# Antibody Fv variants against PTS mannose/fructose/sorbose transporter subunit IIB

Target, from Erysipelotrichaceae (residues unprefixed): MQKVLISEIHQNREEETRMIRLLRIDERLIHGQVATTWTRQLGVNAIVVANDEAADNELVTMTLRMAAPPGIRVAVKNLRGAVNLLNDKRIADMKILIVADKPKDALELVRQVPGIPSVNIGNFGRVGDRHQRRSLTENFSASEEELEQLREMAELVRCEVQVLPTLPKRDLKQFL

Starting Fv (heavy chain H: and light chain L:, each numbered sequentially): VH: EVQLVESGGGLVQPGGSLRLSCAASGFTLSKFWIHWVRQAPGKGLEWVASIYKGGNQTSYADSVKGRFTISADTSKNTAYLQMNSLRAEDTAVYYCARPYQYALGYWGQGTLVTVSS VL: DIQMTQSPSSLSASVGDRVTITCRASQSIGSNLAWYQQKPGKAPKLLIYSADTLHSGVPSRFSGSRSGTDFTLTISSLQPEDFATYYCQQYYGSTLTFGQGTKVEIK

Modelled complex:
């Protein structure tokens, strides 16, 4: 009876899975140099925008797709649709940046999408609100309701304040 | 001071039913996933079911689908595991747990369910 | 379902030894893996999450690592209080699965 060499039967295939690189809170979603810098630093090939208002507006959706760098796929989904997409096994080869514009939506994504490595707090809460918001940094302010959402989120996932990848990361808990 | 306290375990005959409770304190239960994990005597840990009440989502292990129902009552800050058509292999200590950093960071003390003639 | 294959099932070691426990996932799970310690009669206790991040209050002699779908828990210098059973657990998908456990006994 011939011996069979089995060394090649177990292909050492690196099983590809979708890889969420970051969830970013940015009230402008995808914009300018910030989007380009983050996509390059993270090595992503896709952005998932989770935003009900943007998903219901075809012109906003097109504008967001055009704001992304060449070669980056953009999906603009309402919150339920983003959760469904991110949990879909058919996106197994994607390296994903998720973007939401407010803490409420980010918290719900963290609750329903497993394996988000961290949440980045970018620009949030600077426009239109003054008496109901506490300024935490020059780029980041929050209402009491939003602070509670951020506290709950920090229990579930690592949260860091960092506007640009070249700036120091600061632990969100320091501001809470 | 997050706490989870299980109760409702006991001795039950095969084919019987039992309802377990997981009373939560120090957090709002409906805002987090609550998991049931069981451990048969001398055996490993087995995930049973999960609920996120605030999102109306549940998930079950194949071994309990159709027999167990997870639910929660937000006014009592309590999750429940209704166990029907119990079998000898359901004999275990049942823990409830809450996430921390996606992992199971908070656990109750467990409640024993014995399914025996 | 994602299966977690943990080895060894048990081991004996002396105080001061380096102990290594491994866990292999049946598919890619990224870093969505936790390690737990359980002592007799007690609930499990979270040691490590995200494959390599120590939970608060866990001694630095514990560490975790990942290589592809292989995950390792290391105790760099075993202490008497480390006598326990250790479990890995994946949380990548909608289901959670545990390894079968590794009982660590002190010689």
């Amino acid at each position: 009876m011939q011996k069979v060499l089995i060394s090649e039967i177990h292909q050492n295939r690196e099983e590809e899975t979708r890889m969420i690189r970051l969830l970013r809170i940015d009230e402008r979603l995808i914009h300018g140099q910030v989007a380009t810098t983050w996509t390059r630093q993270l090595g992503v090939n896709a952005i998932v925008v989770a935003n009900d208002e943007a998903a219901d507006n075809e012109l906003v959706t097109m504008t967001l797709r055009m704001a992304a760098p060449p070669g980056i796929r953009v999906a603009v989904k309402n919150l339920r649709g983003a959760v469904n997409l991110l949990n879909d096994k058919r996106i197994a080869d994607m390296k994903i940046l998720i973007v939401a514009d407010k803490p409420k939506d980010a918290l719900e994504l963290v609750r329903q999408v497993p394996g988000i490595p961290s949440v980045n707090i970018g620009n949030f809460g600077r426009v239109g609100d003054r008496h109901q918001r506490r300024s935490l940094t020059e780029n980041f302010s929050a209402s009491e309701e939003e602070l509670e959402q951020l506290r709950e989120m920090a229990e579930l996932v690592r949260c860091e304040v960092q506007v640009l990848p070249t700036l120091p990361k600061r632990d969100l808990k320091q501001f809470l | 001071e997050v706490q989870l306290v299980e109760s409702g375990g006991g001795l039950v005959q095969p084919g019987g039913s039992l309802r377990l409770s997981c009373a939560a304190s120090g957090f709002t239960l409906s805002k987090f996933w609550i998991h049931w994990v069981r451990q048969a005597p001398g055996k490993g840990l087995e995930w049973v079911a999960s609920i996120y009440k605030g999102g109306n989502q549940t998930s079950y292990a194949d071994s309990v689908k159709g027999r167990f129902t997870i639910s929660a009552d937000t006014s009592k800050n309590t999750a429940y595991l209704q166990m029907n058509s119990l079998r000898a292999e359901d004999t275990a200590v049942y823990y409830c747990a809450r996430p921390y950093q996606y992992a199971l960071g908070y656990w109750g003390q467990g409640t024993l369910v014995t399914v025996s003639s | 379902d994602i299966q977690m294959t943990q080895s060894p099932s048990s081991l004996s070691a002396s105080v001061g030894d380096r102990v290594t426990i491994t866990c292999r996932a049946s598919q890619s799970i990224g870093s969505n893996l936790a390690w737990y310690q359980q002592k007799p009669g007690k609930a499990p206790k979270l040691l490590i999450y995200s494959a390599d991040t120590l939970h608060s209050g866990v001694p630095s002699r514990f560490s975790g690592s990942r290589s592809g779908t292989d995950f390792t828990l290391t105790i760099s210098s075993l202490q008497p209080e480390d006598f326990a059973t250790y479990y890995c657990q994946q949380y990548y998908g909608s289901t959670l699965t545990f390894g079968q456990g590794t009982k660590v006994e002190i010689k």

All structures and binding changes described here are computed predictions, not measurements.

## H:p.Phe32Trp/H:p.Tyr106Asp/L:p.Tyr92Trp

This variant ranks far lower than the starting Fv, which remains the reference. In the reference, H:Phe32 in CDR-H1 rests against Leu156, H:Tyr106 in CDR-H3 hydrogen-bonds to Glu155, and L:Tyr92 in CDR-L3 grazes Thr17, Arg18 and Pro114. Aspartate could be repelled by Glu155 and the tryptophans may be too bulky, but the variant cannot be placed reliably, so the cause stays open.

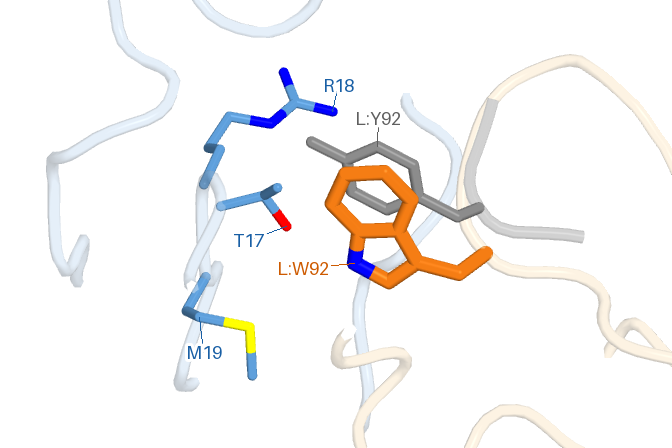
L:p.Tyr92Trp near Thr17, Arg18 and Met19, with the old side chain gray, the new one orange and target residues blue. These views use one predicted model apiece and draw its polar contacts as dashes; only those that persist from model to model count as bonds in the text.

## H:p.Gly55His/H:p.Arg98Tyr/L:p.Ser28Arg

Together these mutations are predicted to be severely damaging, and none is kept. H:Arg98 in CDR-H3 forms a salt bridge with Glu155, whereas H:Gly55 and L:Ser28 only brush Arg80 and Thr17, respectively. Losing the charge pair is a plausible cause, although there is no dependable model of the new complex.

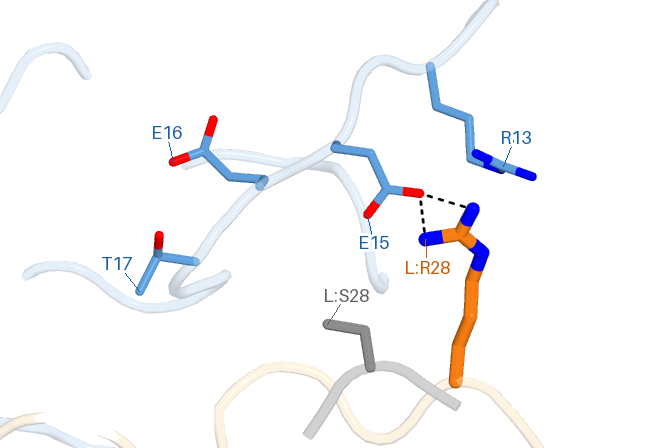
L:p.Ser28Arg with target residues Arg13, Glu15, Glu16 and Thr17.

## H:p.Tyr102Gln/L:p.Asn32Phe

The pair is computed to be favorable and gives the new reference. H:Tyr102 in CDR-H3 lies among Val110, Pro114, Ile116 and Val157, hydrogen-bonding to the backbones of Val110 and Val113. Glutamine trades these contacts for a hydrogen bond to the Ile116 backbone and keeps the main-chain bond with Leu156.

In CDR-L1, L:Asn32 hardly reaches Gly115, while phenylalanine covers Gly115, Ile116 and Pro117. An aromatic ring suits this nonpolar loop, but the binding orientation also shifts, and neither mutation can be credited alone.

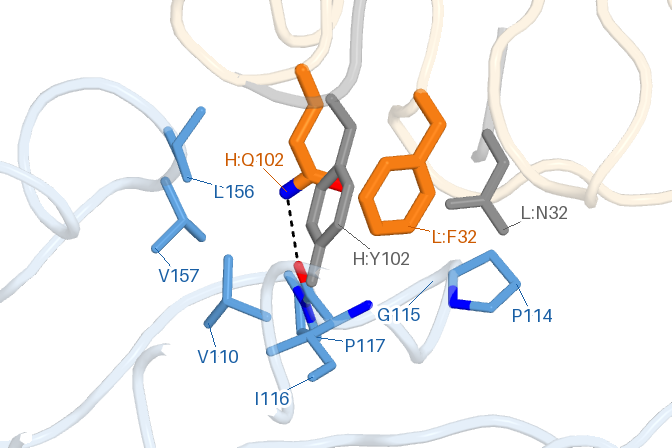
H:p.Tyr102Gln/L:p.Asn32Phe with target residues Val110, Pro114 to Pro117, Leu156 and Val157.

## H:p.Gln57Ser/H:p.Gln101Leu/L:p.Ser94His

This combination is predicted to be tolerated, ranking about level with the reference, which stays. The H:Gln101 side chain in CDR-H3 hydrogen-bonds to the backbones of Ala154, Glu155 and Arg158; leucine instead packs along Glu155 to Val157. H:Ser57 still bonds to Gln112, and L:His94 gains a hydrogen bond to Asn87. Elsewhere, H:Tyr100 loses its bond to Lys173 and some packing is rearranged. Gains and losses may cancel.

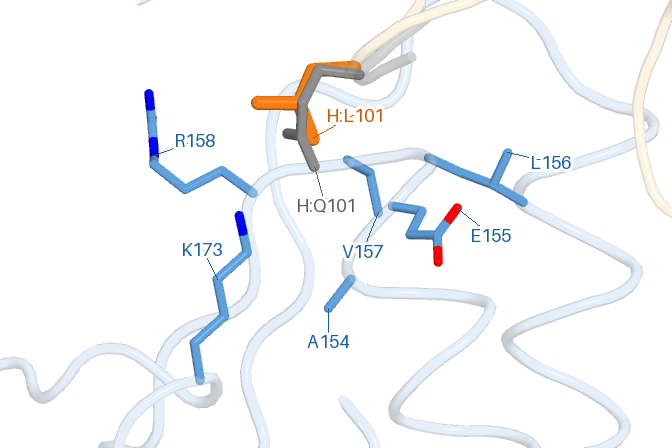
H:p.Gln101Leu beside target residues Ala154 to Arg158 and Lys173.

## H:p.Gln101Ile/L:p.Tyr92Ser

By the model, this variant is less likely to bind than the reference and is dropped. Like leucine, H:Ile101 keeps the main-chain bond to Glu155 and replaces the amide's hydrogen bonds with packing. L:Ser92 gives up the tyrosine's bond to the Arg18 backbone and only skims Pro114 and Gly115. No new hydrogen bond offsets these losses, which may explain the decline.

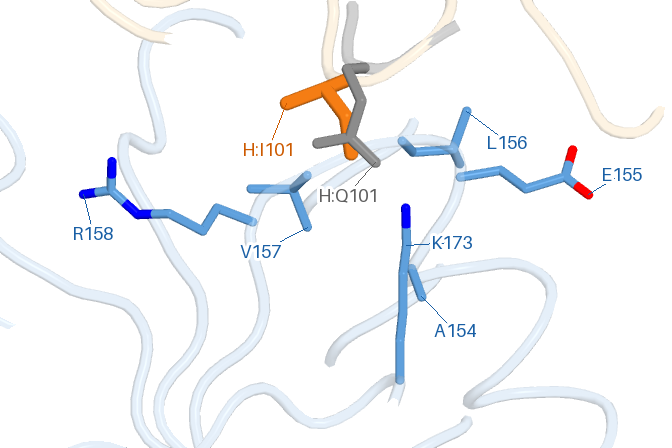
H:p.Gln101Ile with target residues Ala154 to Arg158 and Lys173.

## H:p.Lys31Gln/H:p.Arg98Tyr/H:p.Gln101Trp

These mutations are computed to be strongly unfavorable, so the reference stands. There, H:Lys31 in CDR-H1 pairs with Glu152 and H:Arg98 with Glu155, on an acidic helix. Neutral replacements cannot form those salt bridges, and tryptophan may crowd the backbone that H:Gln101 contacts. With no trustworthy placement of the variant, these explanations remain inferences.

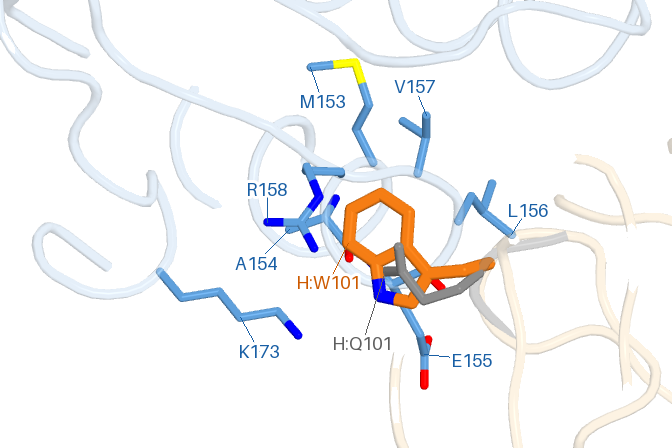
H:p.Gln101Trp, overlaid on the reference pose, with target residues Met153 to Arg158 and Lys173.

## H:p.Phe32Tyr/L:p.Tyr92Phe/L:p.Ser94Ala

The variant ranks higher and becomes the reference. H:Tyr32 keeps an aromatic ring against Leu156, and L:Ala94, like the serine, has only glancing contact with Pro114. The clearest difference is at L:Phe92, which exchanges the bond to the Arg18 backbone for packing against Thr17 and Met19. A nonpolar ring may suit this patch better, though its effect is not isolated.

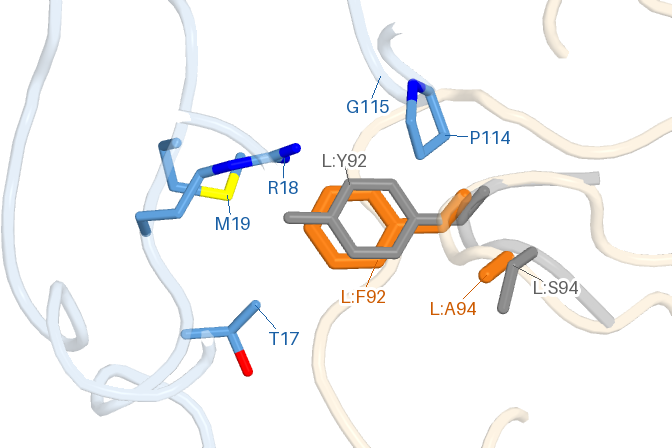
L:p.Tyr92Phe/L:p.Ser94Ala near target residues Thr17 to Met19, Pro114 and Gly115.

## H:p.Tyr32Trp/H:p.Gln101Arg

The model finds this variant much less likely to bind, and the reference is retained. H:Trp32 touches Glu155 as well as Leu156. H:Arg101 still bonds to target backbone and adds a salt bridge with Asp171, but brings its positive charge close to Lys173. The Fv shifts, H:Lys31 approaches the like-charged Arg111, and packing is lost between H:Tyr52 and Glu108 and between H:Pro99 and Leu156. Repulsion and displacement probably outweigh the added contacts.

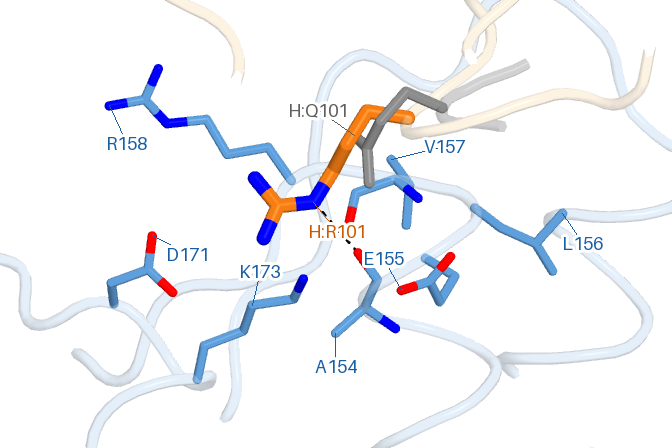
H:p.Gln101Arg among target residues Ala154 to Arg158, Asp171 and Lys173.

## H:p.Tyr52Lys/L:p.Gln27Asp/L:p.Thr53Ser

This set ranks far lower than the reference and is discarded. H:Tyr52 in CDR-H2 hydrogen-bonds to Glu108 and lies across Glu108, Arg111 and Gln112 on a helix. Lysine would remove the flat ring and put a positive charge near Arg111. L:Gln27 and L:Thr53 scarcely meet the target, making the tyrosine's loss the likeliest cause, but the variant's binding geometry is uncertain.

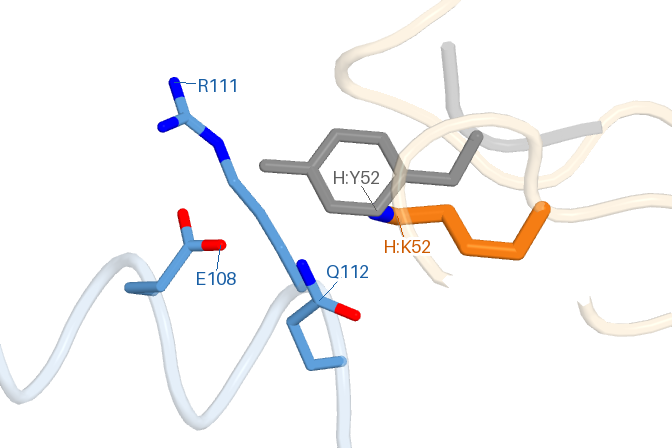
H:p.Tyr52Lys beside target residues Glu108, Arg111 and Gln112.

## H:p.Gln57Leu/L:p.His55Asn/L:p.Phe92Ser

The combination is predicted to be advantageous, and all of it carries forward. H:Leu57 in CDR-H2 stays against Gln112 without the glutamine's hydrogen bond. Neither L:His55 nor L:Asn55 in CDR-L2 makes a lasting target contact. L:Ser92 loses the ring's packing with Thr17 and Met19, merely brushing Pro114 and Gly115. These contacts do not explain the improvement.

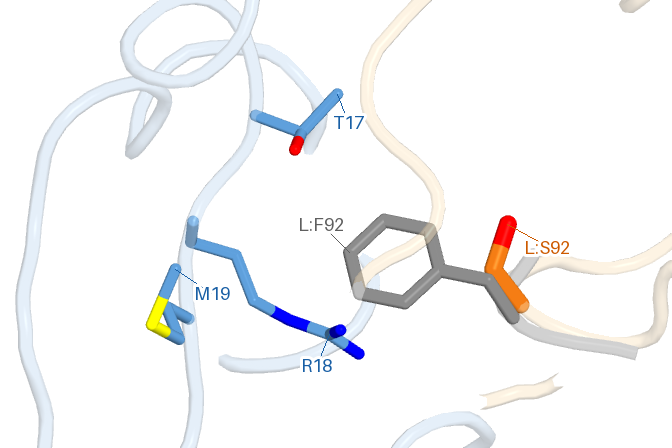
L:p.Phe92Ser with target residues Thr17, Arg18 and Met19.

## H:p.Gln101Phe/H:p.Tyr106Arg

Computed to be highly unfavorable, this pair leaves the reference unchanged. Phenylalanine cannot reproduce the side-chain bonds from H:Gln101 to the Ala154 and Arg158 backbones. Arginine might seem a good partner for Glu155, but need not fit where H:Tyr106 hydrogen-bonds to it. No reliable complex emerges to show which change matters more.

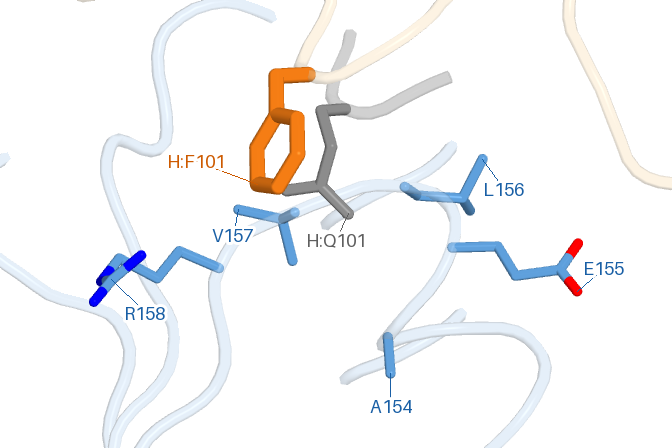
H:p.Gln101Phe alongside target residues Ala154 to Arg158.

## L:p.Tyr91Phe/L:p.Ser92Phe

With these CDR-L3 mutations the Fv is more likely to bind, by the model, and takes over as the reference. The restored L:Phe92 settles against Thr17 and Gly115, where serine offered little contact. L:Phe91, like the tyrosine, has no consistent target partner. H:Tyr52 gains a hydrogen bond to Arg111 and loses its packing with Gln112. Better coverage of the target loops may help, as may an indirect effect of L:Phe91.

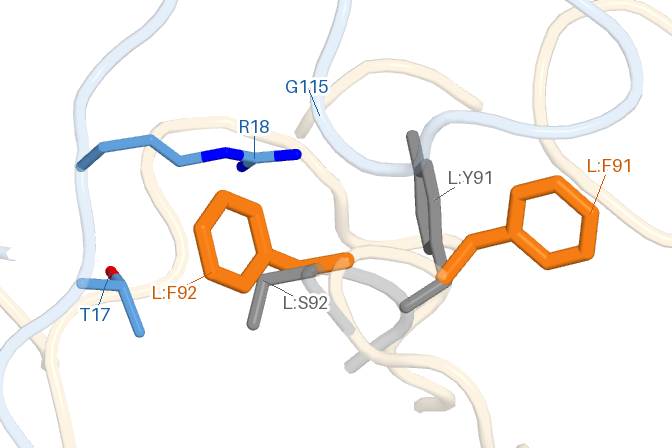
L:p.Tyr91Phe/L:p.Ser92Phe with target residues Thr17, Arg18 and Gly115.

## H:p.Lys31His/H:p.Tyr32Lys/H:p.Gln101Arg

These mutations are predicted to be very damaging and are not adopted. H:His31 replaces the Glu152 salt bridge with a hydrogen bond and packing, and H:Lys32 loses the ring's close contact with Leu156. H:Arg101 gives up the bond to the Arg158 backbone and sits near the positive charges of Arg158 and Lys173, again suggesting repulsion.

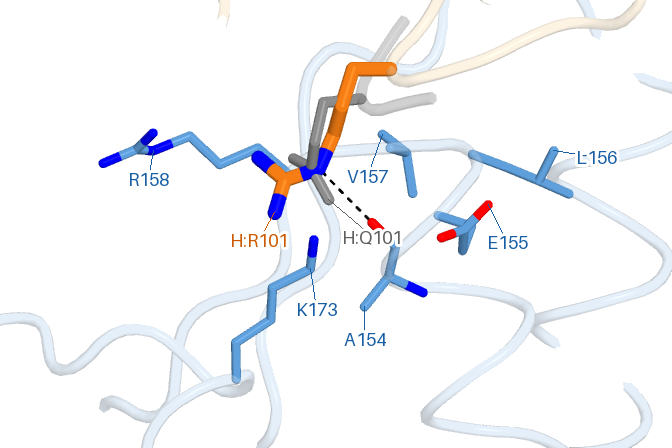
H:p.Gln101Arg near target residues Ala154 to Arg158 and Lys173.

## H:p.Lys31Asn/H:p.Pro99Asn

This variant ranks lower, and the reference holds. H:Asn31 keeps the main-chain bond to Arg111 and packs against it, but offers Glu152 a hydrogen bond in place of a salt bridge. In CDR-H3, H:Asn99 hardly reaches Leu156, on which proline rests. Losing either the charge pair or the nonpolar contact could account for the decline.

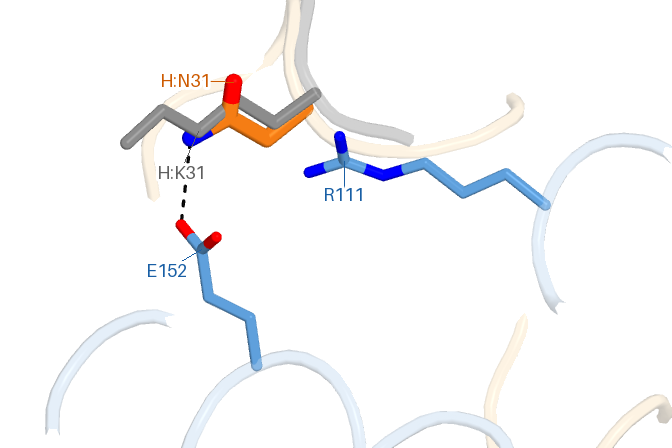
H:p.Lys31Asn with target residues Arg111 and Glu152.

## Final design and what the predictions favor

The best design ranks far higher than the start and carries H:p.Phe32Tyr/H:p.Gln57Leu/H:p.Tyr102Gln with L:p.Asn32Phe/L:p.His55Asn/L:p.Tyr91Phe/L:p.Tyr92Phe/L:p.Ser94Ala.

Final sequence: VH: EVQLVESGGGLVQPGGSLRLSCAASGFTLSKYWIHWVRQAPGKGLEWVASIYKGGNLTSYADSVKGRFTISADTSKNTAYLQMNSLRAEDTAVYYCARPYQQALGYWGQGTLVTVSS VL: DIQMTQSPSSLSASVGDRVTITCRASQSIGSFLAWYQQKPGKAPKLLIYSADTLNSGVPSRFSGSRSGTDFTLTISSLQPEDFATYYCQQFFGATLTFGQGTKVEIK

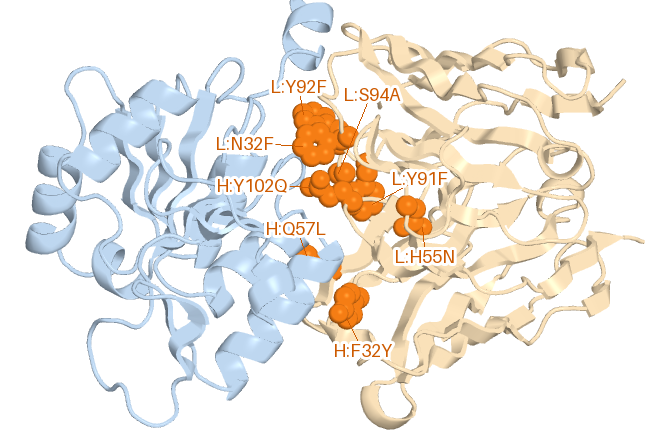
The final complex, with the target pale blue, the binder pale orange and side chains that differ from the start as orange spheres.

Because mutations come in groups, preferences at single positions are inferred. Along the target's acidic helix, the predictions favor positive H:Lys31 and H:Arg98 opposite Glu152 and Glu155, with the rings of H:Tyr32 and H:Pro99 against Leu156 and H:Tyr100 reaching Glu155 and Lys173. The neutral amides of H:Gln101 and H:Gln102 suit exposed target backbone. On the other helix, aromatic H:Trp33 and H:Tyr52 engage Arg111, and the tyrosine also holds Glu108. L:Phe32 and L:Phe92 provide nonpolar cover for Gly115 to Pro117 and Thr17, although L:Ser92 also appears in an improved variant.

The predictions disfavor combinations that remove the salt bridges, replace H:Tyr52 or H:Tyr106 with charged residues, or put tryptophan or lysine at H:32. At H:101, leucine is tolerated in one combination, but every variant with arginine or an aromatic side chain there ranks far lower.